# Reshaping a nanobody against a lipoprotein

We start with a nanobody that lies across the β-strands of its target, a lipoprotein, holding on with CDR2, CDR3 and part of its framework.

Here is the target, which may be one domain of the full protein: MKYLLASTLALVIVAASTTTNAQTSPGGDTPKQECAIGYVTGIGGAAQSFREYLATPDRDKFRFLADNPIQCKVSDEGRASGCTGITSLRHEEVSVYDDIDSTTMAVVARVELDRGTYPVIIVVQKRDVQCKEQ

And here is the starting nanobody: QVQLQESGGGLVQPGGSLRLSCAASGFTFDDYLMSWVRQAPGEGREWVSYILSKNGAIYYARSVKGRFTIARDNVKNTLYLLMDSLKSDDTAVYYCARVVFGSSYGDSVVHWGQGTQVTVSS

Folding the sequences together gives this model.
Amino acid sequence: MKYLLASTLALVIVAASTTTNAQTSPGGDTPKQECAIGYVTGIGGAAQSFREYLATPDRDKFRFLADNPIQCKVSDEGRASGCTGITSLRHEEVSVYDDIDSTTMAVVARVELDRGTYPVIIVVQKRDVQCKEQ
Amino acid sequence: QVQLQESGGGLVQPGGSLRLSCAASGFTFDDYLMSWVRQAPGEGREWVSYILSKNGAIYYARSVKGRFTIARDNVKNTLYLLMDSLKSDDTAVYYCARVVFGSSYGDSVVHWGQGTQVTVSS
């Protein structure tokens, strides 16, 4: 009745510093987004409709905007699909989604549809986006 | 197969608090939008809050900002909505929803939970 095994385990406690490695390389060729949330003042819309808008002569752009409001099909299950058209954004809070090219980006914006407000991806000009944290 | 199950709804007095939970299974965290959506009787769906998985951006509807908090536990694969200072206008069915965005067309696919009723009455 003498089976007391004393196992001494030397536990070295090392204070672990959890470092989040944020990429802070400004001005590089890396296509990284600088902010997660921004405000948009300008025109945006479904990718094809936005390209058509940009190709429209300036004198006709206001009429194009009026004639091509953003519309999506909304199913009974709440799926927004087949989005077309463009919309005017007035300091609208958006979530930055992706980089497209040197002048345009994709953002998640909320659009008013017949059955409520839905988050959709729209294309905007980068120059129209102001980062919330700056 | 994506499955979303809400819980934590109920009857509460104005000024009260609730915590909604959404147990999620059948997907990995990619470029998804995990959200809470509510629908009051006779009304359209309102996107109350969401987290964009890609960069962690959080949105709150103006009607709930400062009162509601969205949170995600990746270990438990669970989405939360902490609701404080509840008002009668917060009475609705609350849905957990996962939004997957299509490629270049602005299309989305929404996977809905079954919903949980929140009733705020004096």

Numbering is sequential along each chain and follows no antibody scheme. In CDR2, the binder's Tyr50, Leu52 and Lys54 cover the patch around target Ser95, Tyr97 and Val108. In CDR3, Phe101 rests on hydrophobic side chains, while Ser108 pairs its backbone with target Ala80. The framework adds Trp47, against target Tyr118 and Pro119.

Every structure and binding effect we discuss is computed, and none is measured. Each variant makes one mutation in the best design so far, which we call the baseline.

## 1. G106R

We begin in CDR3, where Gly106 only grazes target Cys83 and Ile121, and we make it arginine. The predicted effect is negative, so glycine stays. The variant has no reliable pose to inspect, but this part of the loop may need glycine's small size or flexibility.

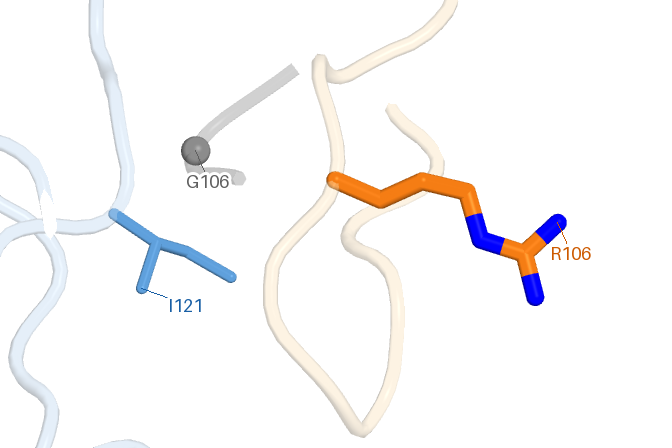
G106R is laid onto the baseline pose near target Ile121, with the old residue gray, the new side chain orange and the target residue blue. These views use one predicted model apiece and draw its polar contacts as dashes; a bond that most other predictions lack is treated as absent in the text.

## 2. L33I

Leu33, in CDR1, brushes target Val108 and Pro119. We swap it for its isomer, isoleucine. The modelled interaction gets weaker, and we keep leucine. No dependable pose emerges, and the faint original contacts do little to explain the loss.

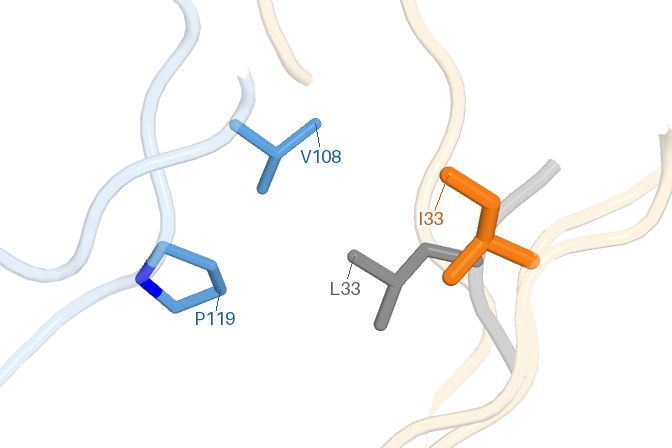
L33I is laid onto the baseline pose beside target Val108 and Pro119.

## 3. K54F

In CDR2, Lys54 lies against target Tyr97, and this variant puts phenylalanine there. The mutation is predicted to be damaging and is dropped. With the binder's placement uncertain, we can only suggest that a flexible, charged side chain suits this spot better than a rigid ring.

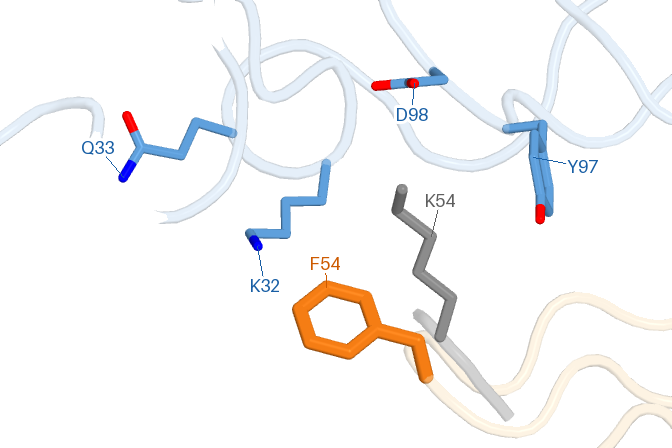
K54F is shown with target Lys32, Gln33, Tyr97 and Asp98.

## 4. Y50L

Tyr50 of CDR2 hydrogen-bonds to target Ser95 and leans on target Val108. What does leucine do here? It weakens the modelled interaction, leaving the baseline unchanged. We get no trustworthy pose, but leucine has neither the ring nor the hydroxyl, and either could matter.

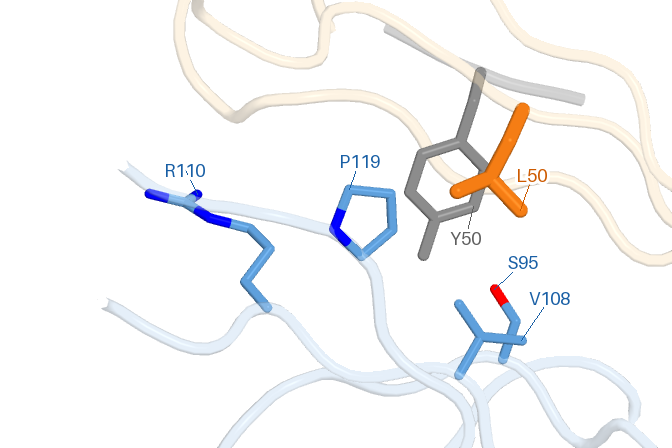
Y50L appears among target Ser95, Val108, Arg110 and Pro119.

## 5. V110Y

Back in CDR3, Val110 rests against target Arg79, and we change it to tyrosine. The predicted effect is strongly positive, and this variant becomes the baseline.

Tyr110 spreads over target Gly78, Arg79, Ala80, Tyr118 and Pro119. Its backbone pairs with that of Gly78, while its side chain hydrogen-bonds to the backbone of Pro119. Elsewhere, binder Tyr50 settles against target Arg110 and binder Asp107 forms a salt bridge with target Arg79, although the binder's Tyr59, Ser108 and Trp112 give up hydrogen bonds. The likely advantage is that tyrosine spans two stretches of the target, where valine reaches only one.

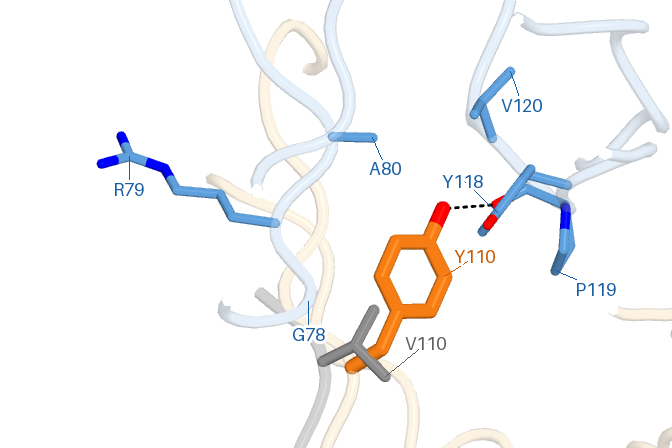
V110Y is shown with target Gly78, Arg79, Ala80, Tyr118, Pro119 and Val120.

## 6. Y110F

Now we turn that tyrosine into phenylalanine, keeping the ring and removing the hydroxyl that reaches target Pro119. This is predicted to be severely damaging, so tyrosine stays. The binder no longer finds a convincing pose. Since only the hydroxyl differs, its hydrogen bond probably helps hold the ring in place.

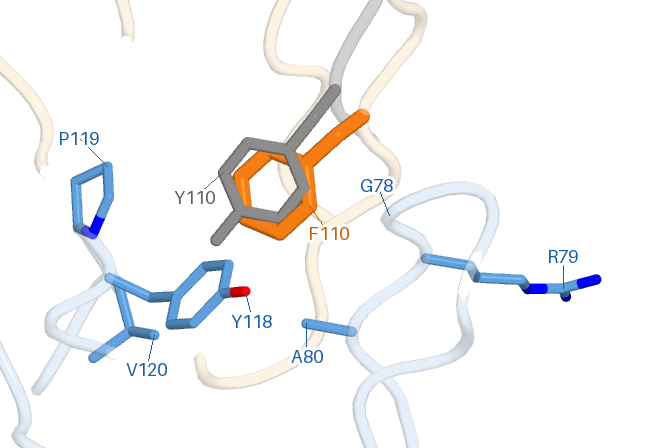
Y110F is shown with target Gly78 to Ala80 and Tyr118 to Val120.

## 7. L52Q

Leu52, in CDR2, sits against target Tyr97, and here it becomes the polar glutamine. The modelled interaction gets much weaker, and we keep leucine.

Gln52 still touches Tyr97 and adds hydrogen bonds to target Ser95 and the backbone of Val96. Meanwhile, binder Tyr50 loses its hold on target Arg110, which bonds to binder Tyr59 instead. The new bonds may not repay that loss and the cost of taking an amide out of water.

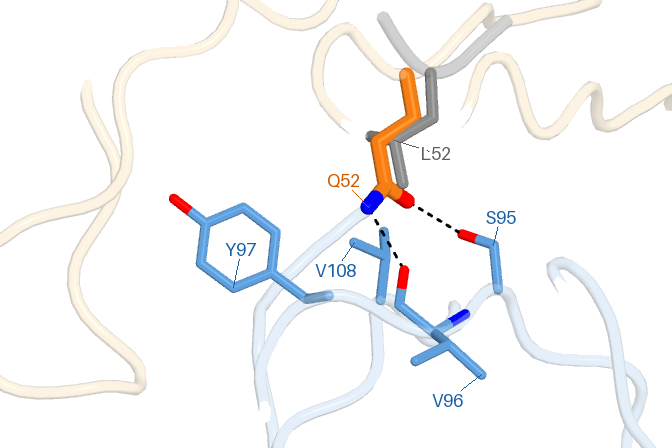
L52Q appears beside target Ser95, Val96, Tyr97 and Val108.

## 8. G106A

Gly106 of CDR3 now skims target Ala80 through Cys83, and alanine adds just a methyl group. The predicted effect is strongly negative, so glycine remains.

Ala106 makes the same faint contacts. However, binder Asp107 loses its salt bridge to target Arg79, and binder Tyr50 trades target Arg110 for Ser95. Binder Arg45 gains a bond to the backbone of target Asp76. Taken with the arginine variant, this suggests that the loop's shape depends on glycine.

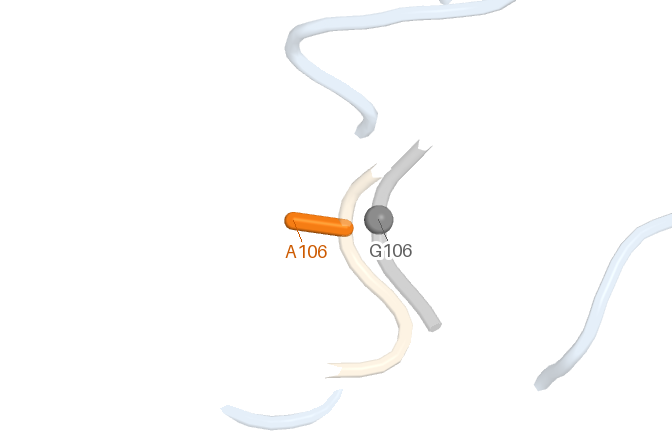
G106A is shown with no target residue close enough to draw.

## 9. Y50I

In this baseline, Tyr50 of CDR2 contacts target Val108, Arg110 and Pro119 and hydrogen-bonds to that arginine. We try isoleucine. The mutation is predicted to be very damaging, and we discard it. As with leucine, the pose is unresolved, and hydrophobic bulk alone seems a poor substitute for tyrosine.

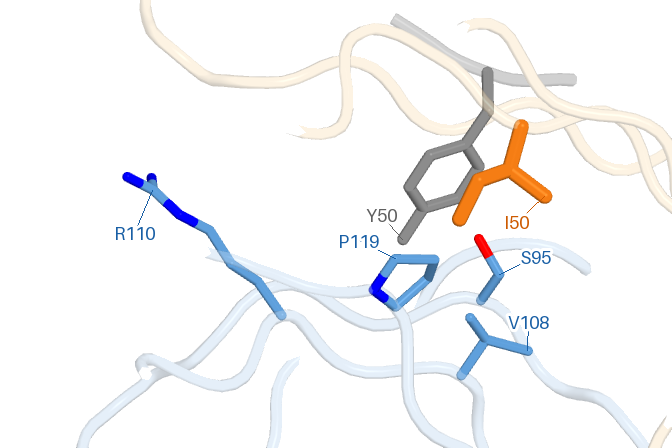
Y50I is shown with target Ser95, Val108, Arg110 and Pro119.

## 10. S104D

Ser104, in CDR3, has no consistent contact with the target. Changing it to aspartate introduces a negative charge. This is predicted to be advantageous, and S104D joins V110Y in the baseline. Asp104 has no steady partner in this variant either, so contacts do not explain the gain. An effect on loop shape or electrostatics is possible.

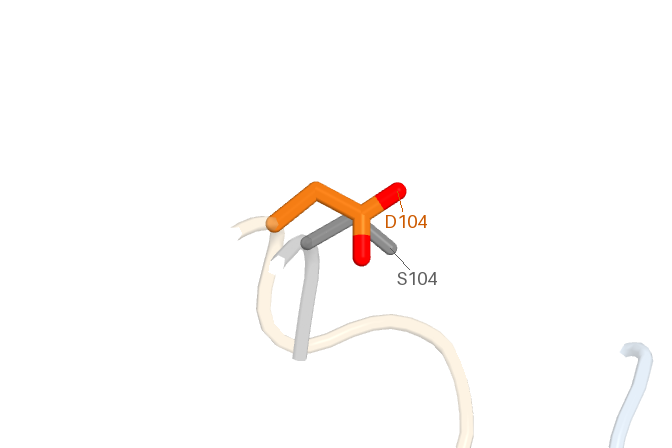
S104D is shown with no target residue near enough to include.

## 11. S108L

Ser108 of CDR3 pairs backbone to backbone with target Ala80, and we replace it with leucine. The modelled interaction becomes far weaker, so we retain serine. No reliable pose is found. Leucine has the same backbone groups, but its larger side chain may leave too little room for the chains to pair.

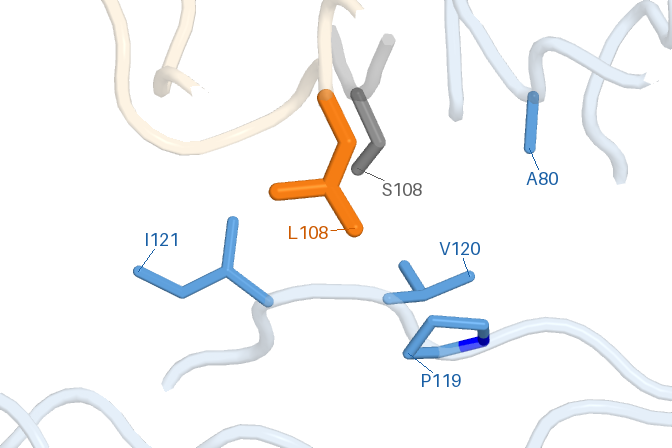
S108L appears with target Ala80, Pro119, Val120 and Ile121.

## 12. Y110W

Binder Tyr110 bridges the target segments around Gly78 and Pro119. Suppose we give it the larger ring system of tryptophan. The predicted effect is sharply negative, and the baseline holds. The variant cannot be placed with confidence. Tryptophan may be too broad, and its ring nitrogen is unlikely to donate a hydrogen bond from where the hydroxyl sits.

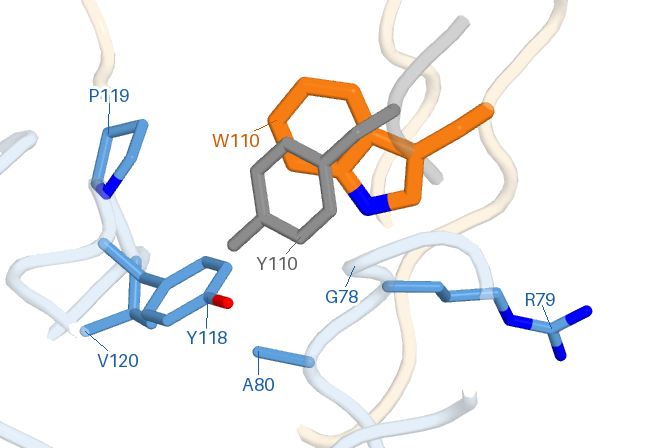
Y110W is shown beside target Gly78 to Ala80 and Tyr118 to Val120.

## 13. Y110L

At the same position, leucine replaces the ring that lies on target Tyr118 and Pro119 with a shorter, aliphatic group. This greatly weakens the modelled interaction, and tyrosine stays.

Leu110 touches only target Gly78 and Arg79, and the pose shifts. New contacts appear, including a salt bridge from binder Lys54 to target Asp98, but binder Arg45 loses its backbone pairing with target Thr117, and binder Tyr50 lets go of target Arg110. Leucine apparently lacks the reach to bridge the site.

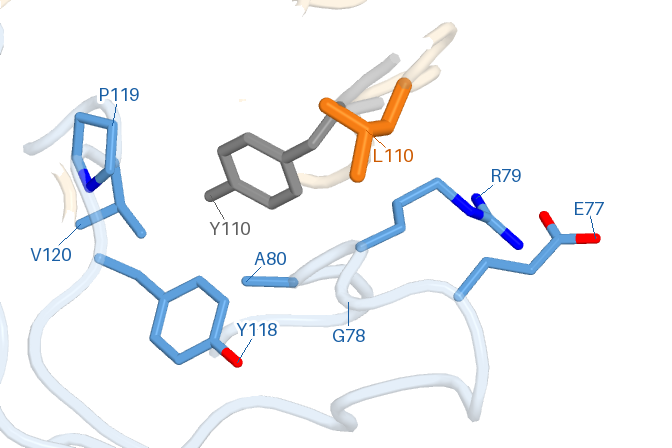
Y110L is shown with target Glu77 to Ala80 and Tyr118 to Val120.

## 14. Y50I

We revisit isoleucine at binder position 50, now with Asp104 present. The tyrosine it replaces touches target Val108 and Arg110 and hydrogen-bonds to the latter. The mutation is again predicted to be highly damaging and is left behind. The pose is once more uncertain, suggesting that the CDR3 change does not relieve the need for tyrosine.

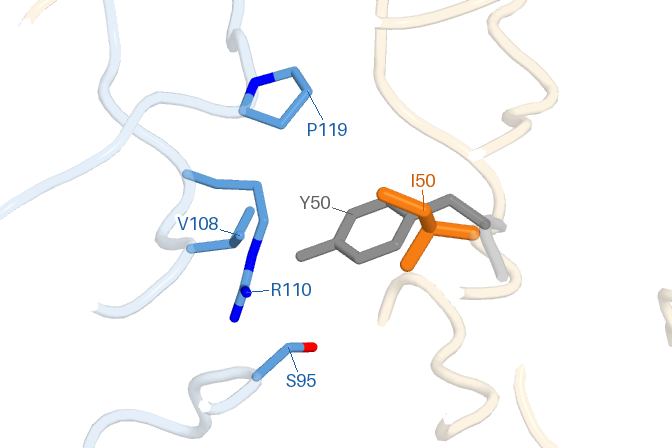
Y50I is laid onto the baseline pose among target Ser95, Val108, Arg110 and Pro119.

## 15. F101L

Phe101 of CDR3 covers target Tyr97, Val108, Val120 and Ile121, and we substitute leucine. The predicted effect is large and negative, so we keep phenylalanine.

Leu101 retains Tyr97 and Ile121 but misses both valines. Among other changes, binder Tyr105 stops packing against target Asp98, and binder Asp107 loses its salt bridge to target Arg79. The smaller side chain probably underfills this hydrophobic patch.

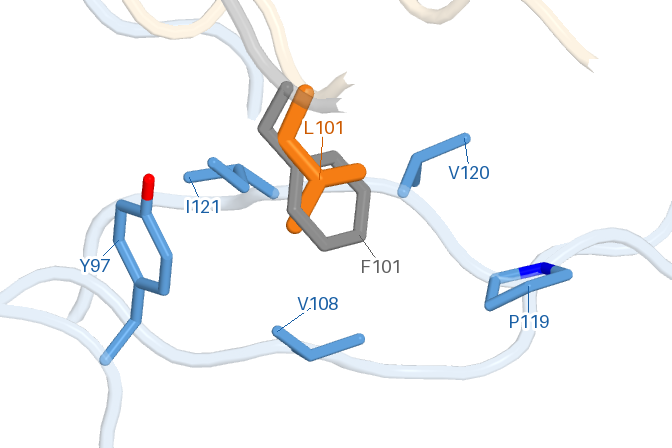
F101L appears with target Tyr97, Val108, Pro119, Val120 and Ile121.

## 16. Y110P

Binder Tyr110 bonds to target Gly78 through its backbone and to target Pro119 through its side chain. Proline changes both parts of the residue. The modelled interaction gets far weaker, and the mutation is dropped.

Pro110 rests on target Gly78 and Arg79 without either bond, which fits its lack of a backbone NH and a hydroxyl. Binder Trp112 regains a bond to the backbone of target Glu77, but binder Arg45 and Tyr50 suffer the same losses as in Y110L. The missing bridge is again the likely cause.

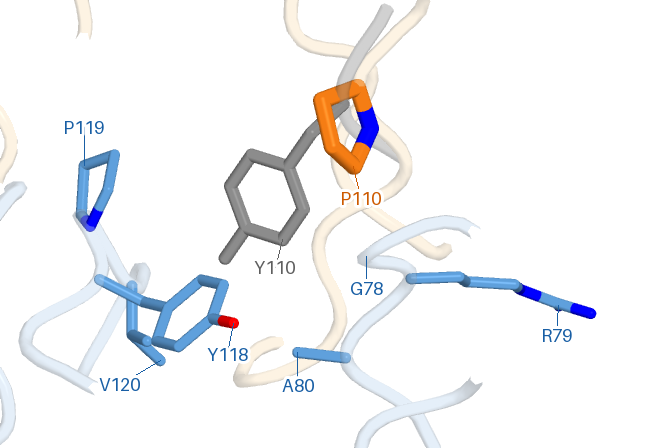
Y110P is shown near target Gly78 to Ala80 and Tyr118 to Val120.

## 17. F101I

We return to binder Phe101, on target Tyr97, Val108, Val120 and Ile121, and try the β-branched isoleucine. It is predicted to be strongly damaging, so the baseline stands.

Like leucine, Ile101 reaches only Tyr97 and Ile121. Polar contacts form elsewhere, but binder Tyr50 loses target Arg110 and binder Lys54 comes off target Tyr97. Both substitutions point to a need for the breadth of an aromatic ring.

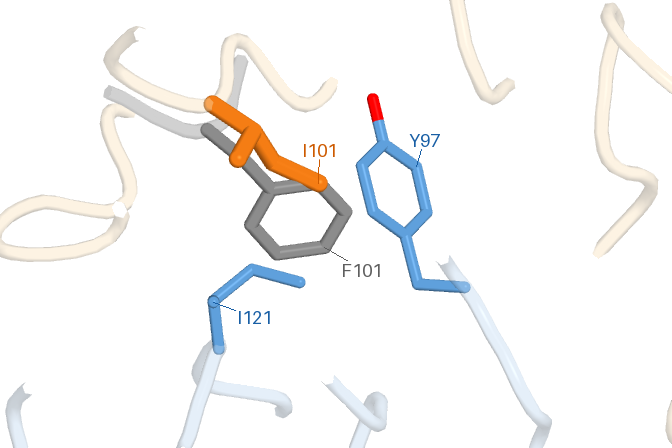
F101I is shown with target Tyr97 and Ile121, with the old binder laid onto the new pose.

## 18. Y105M

Tyr105, in CDR3, contacts target Tyr97, Asp98, Ile100, Ala106 and Ile121, and hydrogen-bonds to Asp98. We make it methionine. The modelled interaction gets stronger, and we carry the mutation forward.

Met105 occupies a different site, among target Gly45, Ala46, Ile70, Cys72, Cys83 and Val120. Binder Phe101 adds target Pro119, binder Lys54 forms a salt bridge with target Asp98, and binder Leu52 moves from target Tyr97 to Ser95. Binder Asp107 loses its contacts with target Arg79 and Ser81. Flexible, nonpolar methionine plausibly fits this largely hydrophobic pocket well enough to outweigh what is given up.

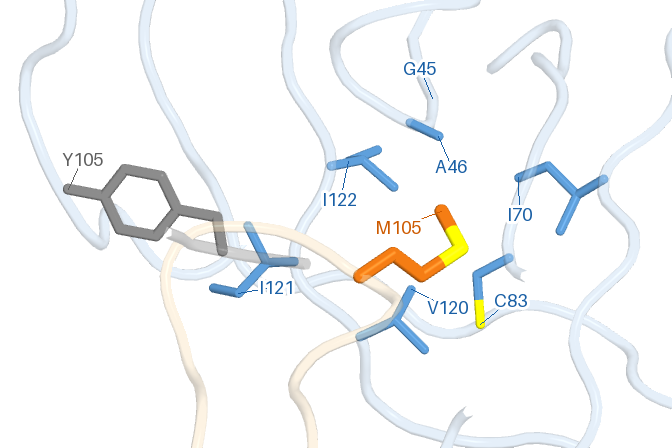
Y105M is shown with target Gly45, Ala46, Ile70, Cys83 and Val120 to Ile122, with the old binder laid onto the new pose.

## What this target wants from a binder

The best design overall combines S104D, Y105M and V110Y: QVQLQESGGGLVQPGGSLRLSCAASGFTFDDYLMSWVRQAPGEGREWVSYILSKNGAIYYARSVKGRFTIARDNVKNTLYLLMDSLKSDDTAVYYCARVVFGSDMGDSVYHWGQGTQVTVSS

Its modelled interaction is far stronger than that of the starting design, and its interface is predicted with confidence.

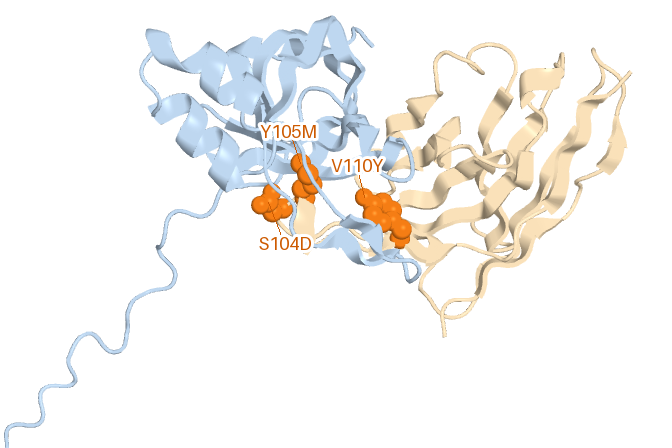
The whole final complex has the target in pale blue, the binder in pale orange and the side chains that differ from the start as orange spheres.

Above all, the predictions favor tyrosine at binder position 110, where it bridges the target segments around Gly78 and Pro119 and hydrogen-bonds to both. Elsewhere in CDR3, they favor a broad phenylalanine ring at 101 and a flexible, hydrophobic methionine at 105. Aspartate is preferred to serine at 104. In the final complex it bonds to the backbone of target Ala47, although its benefit appears before that contact does.

In CDR2, the predictions favor tyrosine at 50, against target Val108 and Arg110, along with leucine at 52 and lysine at 54. The binder's framework residues Arg45, Trp47 and Trp112 complete the interface around target Tyr118, though no variant tests them.

The predicted outcomes argue against aliphatic replacements at binder positions 50, 101 and 110, and even against phenylalanine or tryptophan at 110. They also discourage adding bulk at binder Gly106 or Ser108, swapping Leu33 for isoleucine, and trading Leu52 for glutamine despite its extra hydrogen bonds.